Student: The target is a bacterial glycosyl transferase family 28 C-terminal domain-containing protein: MIFVCVGSRKFQFNRLIEKIDELVGAGFIKDEVFAQTAATTYIPKYIESKPYLSSDEFRLYQSRADLIITHGGTGAMLGALKLGKQVIAVPRLFKYGEHSDDHQTQVAGVLENQGYLRCVLDVDELLETIERLEKNPIEKKYTNPSQVVSIIEQFIMKGS

The starting binder is a nanobody: QVQLQESGGGLVEAGGSLRLSCLGSGLISSIKRMGWFRQAPGKEREFVASINRAGDFINYADSVKGRFTISRDNAKNTVYLQMSSLKPEDTAVYYCAGYSGRSLNVWGQGTQVTVSS

Predicted complex (target, then binder):
Amino acid sequence: MIFVCVGSRKFQFNRLIEKIDELVGAGFIKDEVFAQTAATTYIPKYIESKPYLSSDEFRLYQSRADLIITHGGTGAMLGALKLGKQVIAVPRLFKYGEHSDDHQTQVAGVLENQGYLRCVLDVDELLETIERLEKNPIEKKYTNPSQVVSIIEQFIMKGS
Amino acid sequence: QVQLQESGGGLVEAGGSLRLSCLGSGLISSIKRMGWFRQAPGKEREFVASINRAGDFINYADSVKGRFTISRDNAKNTVYLQMSSLKPEDTAVYYCAGYSGRSLNVWGQGTQVTVSS
């Protein structure tokens, strides 16, 4: 099962939800997919979705997932990593009207460089990234959360 | 531009075999994944199989898994679908398609496969 989550922001994330729905509809993704869609305006044709989840529902989908595809929100990425999940981060980008800036690329980039997840900036690379993780799962464990939080905080303060 | 041309369709008895070919021409390097799709009369087009350029990521529809094999010969710009243990339910027009990562926007004209009981 793949869990797709986009946070609770008021901005749409059509780019991610449309791409996932397209890949499922074309038969390129065989896994069951559930998406938390927030303010996304695209209406999925093939995947199950809900705009907002309770905390209990969110934890249930995270725990059931074999792969979590998430926006570049720090809490969402770290929450998934703490559960030992395979994670693809797709940062929200200003140029697509998904966020007020591009700062999610910085945090997601740090976590990718440390070897914890894959960061996908262009959703046209998403299918290949899913397939590579299926064949070669990331083995690095999120076992030192205070060190990782410190690295992210230093990066955000320098890049923000 | 990319052009795709299917061949190898025809009439075959149930339990028989066919090999479909998809010849690509033009800017083939822009295609990240090649696939086979089929459309039976009165039904929606459905996924059959796909293969990436390197040939190391292959998917099959559950209905054809174990019976069909997708392969490619990059030197000939050709993708194959080896179909075995054919059933009447496999009767359809088979389409080759190219996926650039952005969309399925390159399609062949299709080749008819008819499986008689």
């Amino acid at each position: 099962m793949i869990f797709v989550c986009v946070g609770s922001r008021k901005f749409q994330f059509n780019r991610l939800i449309e791409k996932i729905d397209e890949l499922v509809g074309a038969g390129f993704i065989k896994d069951e997919v559930f998406a938390q869609t927030a303010a996304t305006t695209y209406i999925p044709k093939y995947i199950e979705s809900k705009p907002y989840l309770s905390s209990d529902e969110f934890r249930l989908y995270q725990s059931r997932a074999d792969l979590i595809i998430t926006h570049g929100g720090t809490g969402a990425m770290l929450g998934a990593l703490k559960l030992g999940k395979q994670v693809i981060a797709v940062p929200r980008l200003f140029k697509y009207g998904e966020h007020s800036d591009d700062h999610q690329t910085q945090v997601a980039g740090v976590l990718e460089n440390q070897g914890y997840l894959r960061c996908v900036l262009d959703v046209d690379e998403l299918l290949e990234t899913i397939e590579r993780l299926e064949k070669n799962p990331i083995e690095k464990k999120y076992t030192n959360p205070s060190q990782v939080v410190s690295i992210i905080e230093q990066f955000i303060m320098k890049g923000s | 531009q990319v052009q795709l041309q299917e061949s190898g369709g025809g009439l075959v008895e149930a339990g028989g075999s066919l090999r479909l070919s998809c010849l690509g021409s033009g800017l083939i390097s822009s295609i990240k994944r090649m696939g086979w799709f089929r459309q039976a009369p009165g039904k929606e087009r459905e996924f059959v199989a796909s293969i990436n350029r390197a040939g190391d990521f292959i998917n099959y529809a559950d209905s054809v898994k174990g019976r069909f094999t997708i392969s490619r010969d990059n030197a000939k710009n050709t993708v194959y679908l080896q179909m075995s243990s054919l059933k009447p339910e496999d009767t359809a027009v088979y389409y080759c398609a190219g996926y650039s990562g952005r969309s399925l926007n390159v399609w062949g004209q299709g080749t008819q496969v008819t499986v008689s009981s």

Where do they meet?

Tutor: On a mostly helical patch, where the target's hydrophobic L23, F28 and L127 lie among acidic D124, E125, E128 and E131 and basic K19, K30, R132 and K135. The nanobody uses all three CDR loops and some framework. Numbering is sequential along each chain, with no antibody scheme. All structures and binding effects here are computed, not measured.

Student: Call the best design so far the parent. Which way does S50T shift affinity?

Tutor: Sharply downward, by prediction. In the parent, S50 of CDR2 rests against the target's F28, and the variant has no reliable docked arrangement. Threonine's branch close to the backbone may fit badly there.

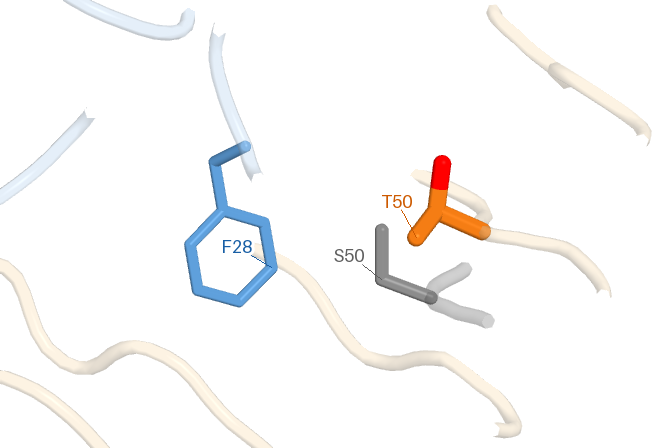
S50T beside the target's F28, with the old side chain gray, the new one orange and target residues blue. In every panel, a dashed line is a polar contact in that particular model; some don't hold up in repeat predictions, and the text doesn't count them.

Student: Is binding better after S103T, or not?

Tutor: No, it is predicted to be far worse. S103 in CDR3 only grazes the target's E22, yet the variant cannot be placed with confidence. So slight a contact doesn't explain the loss.

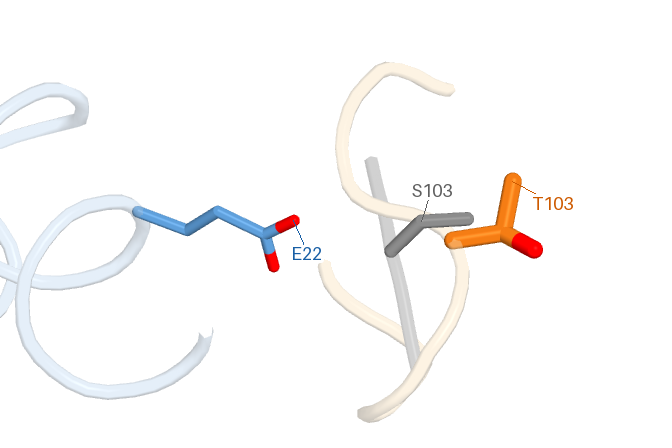
S103T near the target's E22.

Student: Is G101Q a favourable edit?

Tutor: No, it is computed to be strongly unfavourable. The backbone of G101 in CDR3 hydrogen-bonds to the target's K19, and with glutamine no convincing complex forms. The loop may need glycine's small size or unusual backbone freedom.

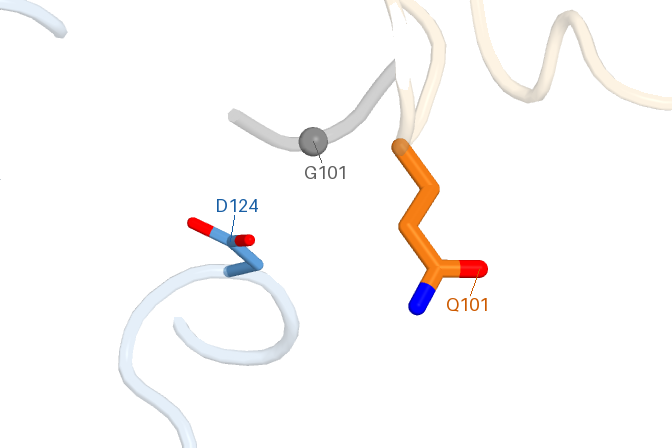
G101Q laid onto the parent's pose, near the target's D124.

Student: Is the A54D/R102K variant an upgrade or a downgrade?

Tutor: A predicted upgrade, and it becomes the parent. Position 54 in CDR2 has no lasting target contact before or after. In CDR3, K102 does what arginine does, lying against the target's D124 and bonding to K19 through its backbone. The contacts don't account for the gain, and neither edit can be credited alone.

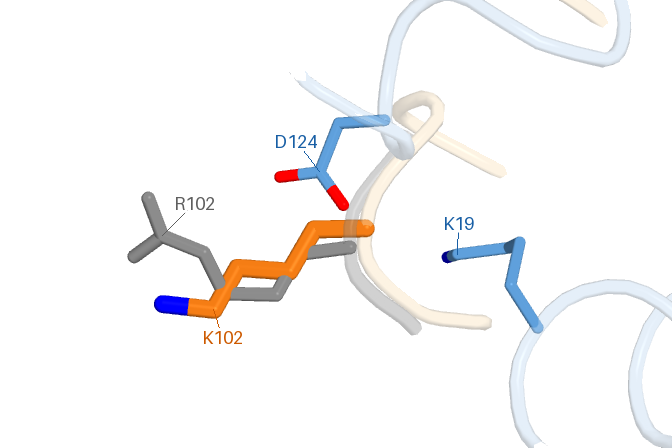
R102K with the target's K19 and D124.

Student: In which direction does K32F move affinity?

Tutor: Downward, with a large drop expected. K32 in CDR1 forms a salt bridge with the target's E128 in this parent, and with E125 in the starting design. Phenylalanine cannot pair with either acid, which may be why the variant finds no dependable fit.

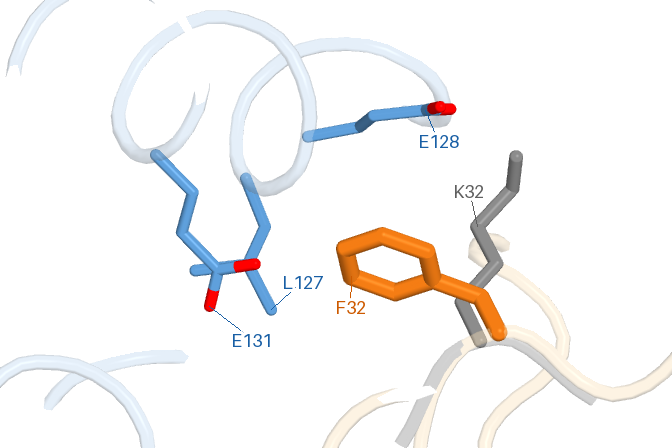
K32F with the target's L127, E128 and E131.

Student: Does F57I make binding better?

Tutor: No, modelled binding is much worse. F57 in CDR2 lies across the target's E131, E134 and K135, whose side chains offer nonpolar stems beneath their charged tips. With isoleucine the docking is uncertain, perhaps because its shape follows that surface poorly.

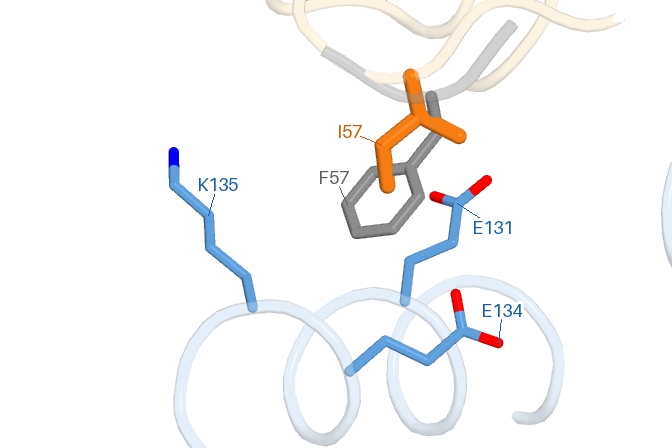
F57I with the target's E131, E134 and K135.

Student: Would you call Y99S favourable?

Tutor: No, the prediction is very unfavourable. Y99 in CDR3 presses against the target's L23, F28 and L127 and hydrogen-bonds to K19. Serine keeps a hydroxyl but is presumably too short for either job, and no clear binding mode remains.

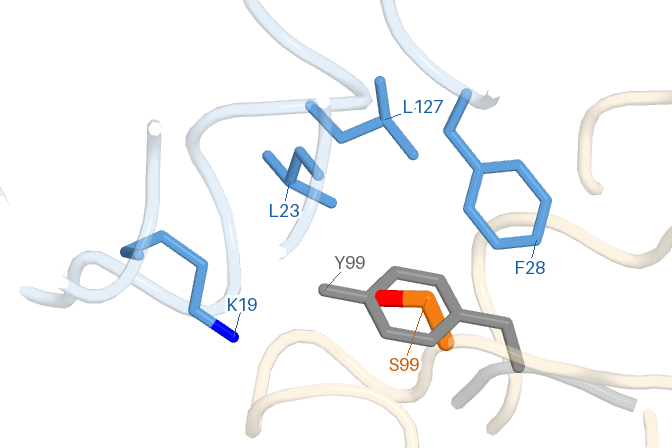
Y99S with the target's K19, L23, F28 and L127.

Student: Upgrade or downgrade for R33F?

Tutor: A large predicted downgrade, with no trustworthy placement. R33 in CDR1 touches the target's F28 and forms a salt bridge with E131. Phenylalanine could supply packing, but it has no polar group for that carboxylate, a plausible cause of the loss.

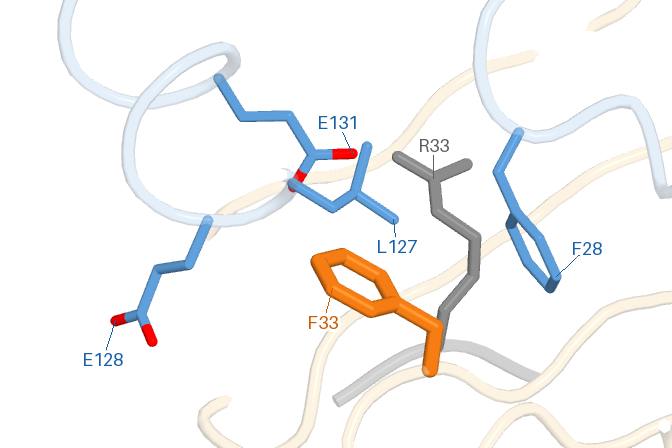
R33F with the target's F28, L127, E128 and E131.

Student: Where does G101Y send affinity?

Tutor: Steeply downward in the prediction. The variant has no settled position on the target, so the parent's backbone bond to the target's K19 cannot be counted on. As with glutamine, the loop may be unable to accommodate a side chain here.

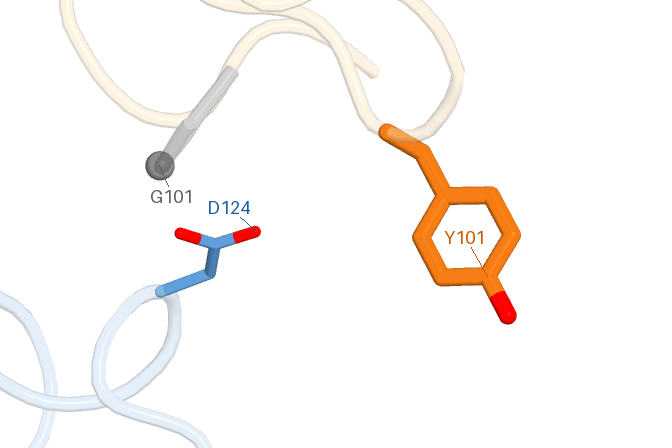
G101Y laid onto the parent's pose, near the target's D124.

Student: Is binding better with F57V?

Tutor: No, it is computed to be far worse. The ring's packing against the target's E131, E134 and K135 gives way to an unresolved interface. Valine and isoleucine both branch at the first side-chain carbon, which may be their shared problem.

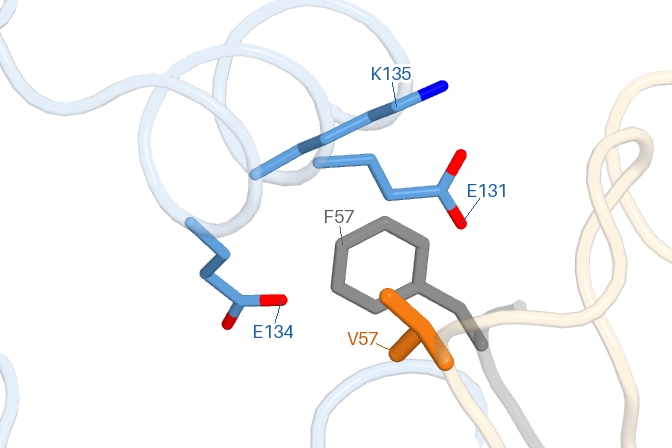
F57V with the target's E131, E134 and K135.

Student: Is R33Y favourable for binding?

Tutor: Yes, it is predicted to be favourable, and it is carried forward. Arginine's contact with the target's F28 and salt bridge to E131 go. Y33 instead lies along the target's L127, E128 and E131, hydrogen-bonding to E131 and the backbone of E128. Since phenylalanine fares so badly, the hydroxyl probably matters.

Nearby, the binder's K32 gains packing against the target's E128, and the binder's N52 now touches and hydrogen-bonds to E131. The binder's F57 loses contact with the target's K135.

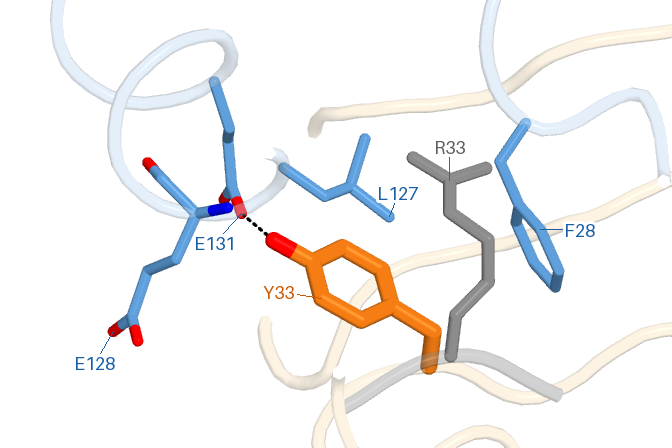
R33Y with the target's F28, L127, E128 and E131.

Student: Is F57L an upgrade or a downgrade?

Tutor: A modelled upgrade, giving the next parent. L57 keeps contact with the target's E131 and trades E134 for R132. The binder's D56 gains a salt bridge to R132 and a backbone hydrogen bond to K135, while framework F47 reaches the target's F28. In exchange, the target's E128 loses its packing and salt bridge with the binder's K32, and its backbone bond with Y33.

Leucine branches farther out than isoleucine or valine, which may suit this surface. Those variants have a parent with R33, though, so the comparison is imperfect.

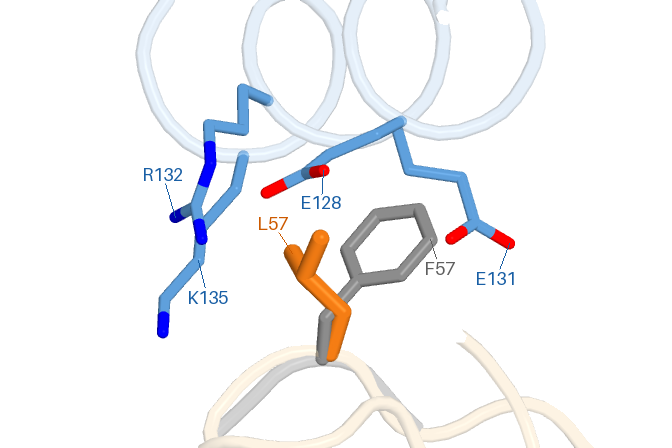
F57L, with the old binder laid onto the new pose, beside the target's E128, E131, R132 and K135.

Student: Which way does affinity go with Y33R?

Tutor: Neither way; predicted affinity is about unchanged, and the parent keeps tyrosine. Arginine meets the target's F28 and L127 and forms a salt bridge with E131, in place of tyrosine's hydrogen bond and packing along L127, E128 and E131. The binder's N59 switches its hydrogen bond from E131 to the F28 backbone, while its Y99 and K102 lose the target's L127 and D124 respectively. Alongside L57, either way of engaging E131 seems to serve.

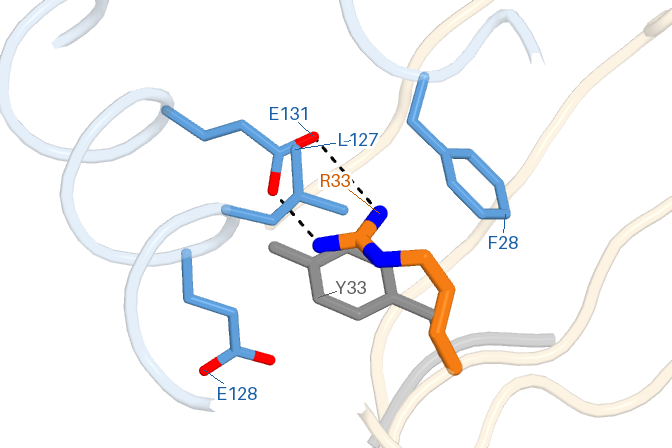
Y33R with the target's F28, L127, E128 and E131.

Student: Is binding better after D56N, or not?

Tutor: No, it is expected to be far worse. D56 in CDR2 pairs with the target's R132 and has a backbone bond to K135, whereas the variant doesn't dock convincingly. Asparagine is nearly the same shape but neutral, which suggests that the charge matters.

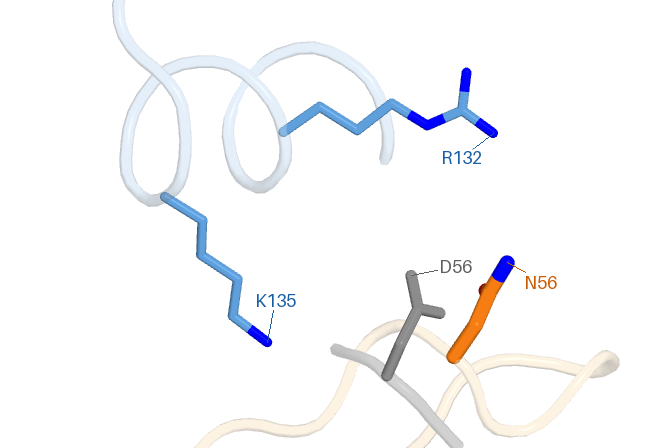
D56N with the target's R132 and K135.

Student: Does S50H count as favourable?

Tutor: Yes, favourable by computation, and it joins the parent. H50 keeps serine's contact with the target's F28 and adds a hydrogen bond to E131. Histidine branches farther from the backbone than threonine, and its polar ring seems long enough to serve both neighbours.

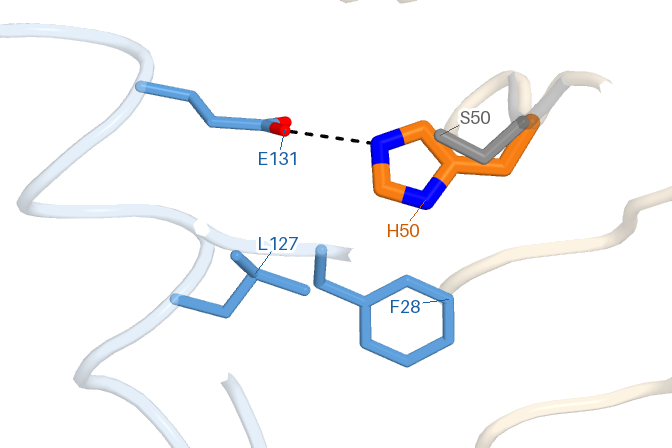
S50H with the target's F28, L127 and E131.

Student: And N52I/G101A, upgrade or downgrade?

Tutor: A large downgrade in predicted binding. In CDR2, N52 only brushes the target's E128 and R132 in this parent, while I52 packs against E128, and the binder's K32 regains its salt bridge there. But A101 loses glycine's backbone bond to the target's K19 and merely skims D124. The other edits at 101 make alanine the likelier cause, though this pair doesn't isolate it.

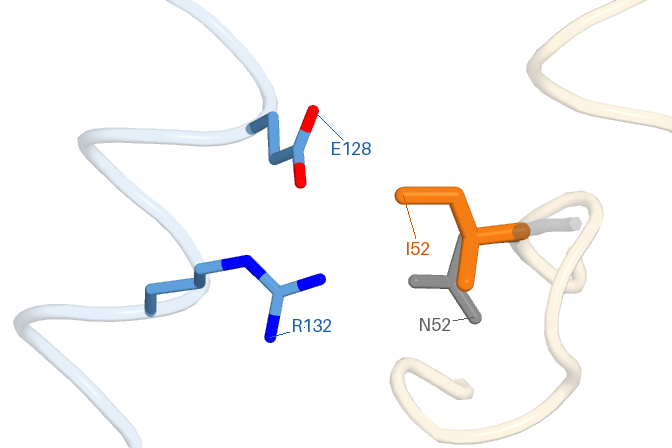
N52I with the target's E128 and R132.

Student: In which direction does L57W/S103R shift affinity?

Tutor: Far downward, as modelled. The parent's L57 nestles against the target's E128, E131 and R132, and its S103 hardly reaches the target's E22. The variant yields no credible complex. Tryptophan may be too bulky, or arginine may disturb CDR3, and the effects can't be separated.

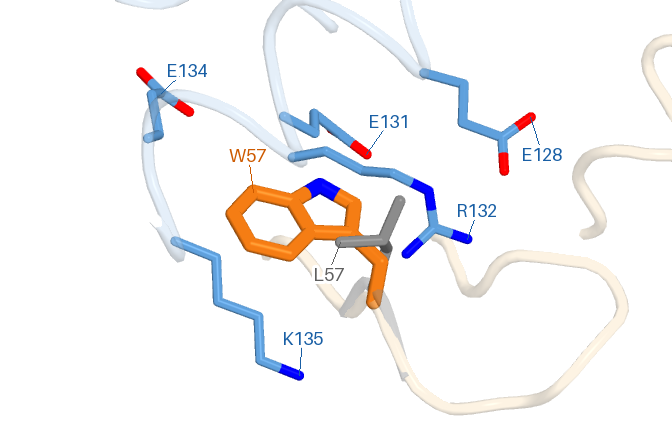
L57W laid onto the parent's pose, with the target's E128, E131, R132, E134 and K135.

Student: On the present parent, is binding better after S103T?

Tutor: No, it is predicted to be worse, so serine stays. Either residue makes only glancing contact with the target's E22. Elsewhere, the binder's F47 loses its packing against the target's G27, but the contacts don't show how the edit causes that.

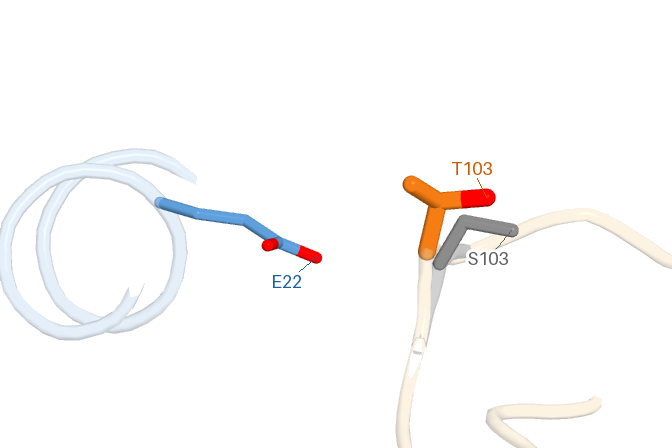
S103T beside the target's E22.

Student: Which design comes out best overall?

Tutor: The one carrying R33Y/S50H/A54D/F57L/R102K. It is predicted to bind far better than the starting nanobody, and its interface is modelled with confidence.

Its sequence is: QVQLQESGGGLVEAGGSLRLSCLGSGLISSIKYMGWFRQAPGKEREFVAHINRDGDLINYADSVKGRFTISRDNAKNTVYLQMSSLKPEDTAVYYCAGYSGKSLNVWGQGTQVTVSS

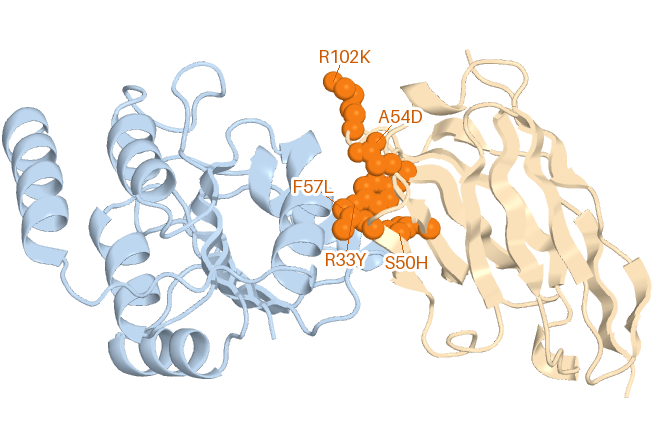
The final complex, with the target pale blue, the binder pale orange and side chains that differ from the start as orange spheres.

Student: What does this target want from a binder?

Tutor: The predictions favour a well-covered hydrophobic centre. The binder's F37, F47, H50, Y99 and L104 all meet the target's F28, and the large ring of Y99 also covers L23 and L127. The target's E131 is best served by side chains that both pack and bond: tyrosine or arginine at binder position 33, and histidine at 50. At binder position 57, leucine is favoured, at least alongside Y33.

Around that centre, the favoured design matches charges, with the binder's K32, D56 and D62 facing the target's E125, R132 and K30 respectively. Backbone hydrogen bonds tie the binder's G101 and K102 to the target's K19, and its Y60 to K30.

In the binder, the predictions argue against replacing G101, shrinking Y99 to serine, removing the charge at 32 or 56, or putting a ring with no polar group at 33. They also disfavour branching next to the backbone at 50, 57 and 103, however conservative such an edit looks.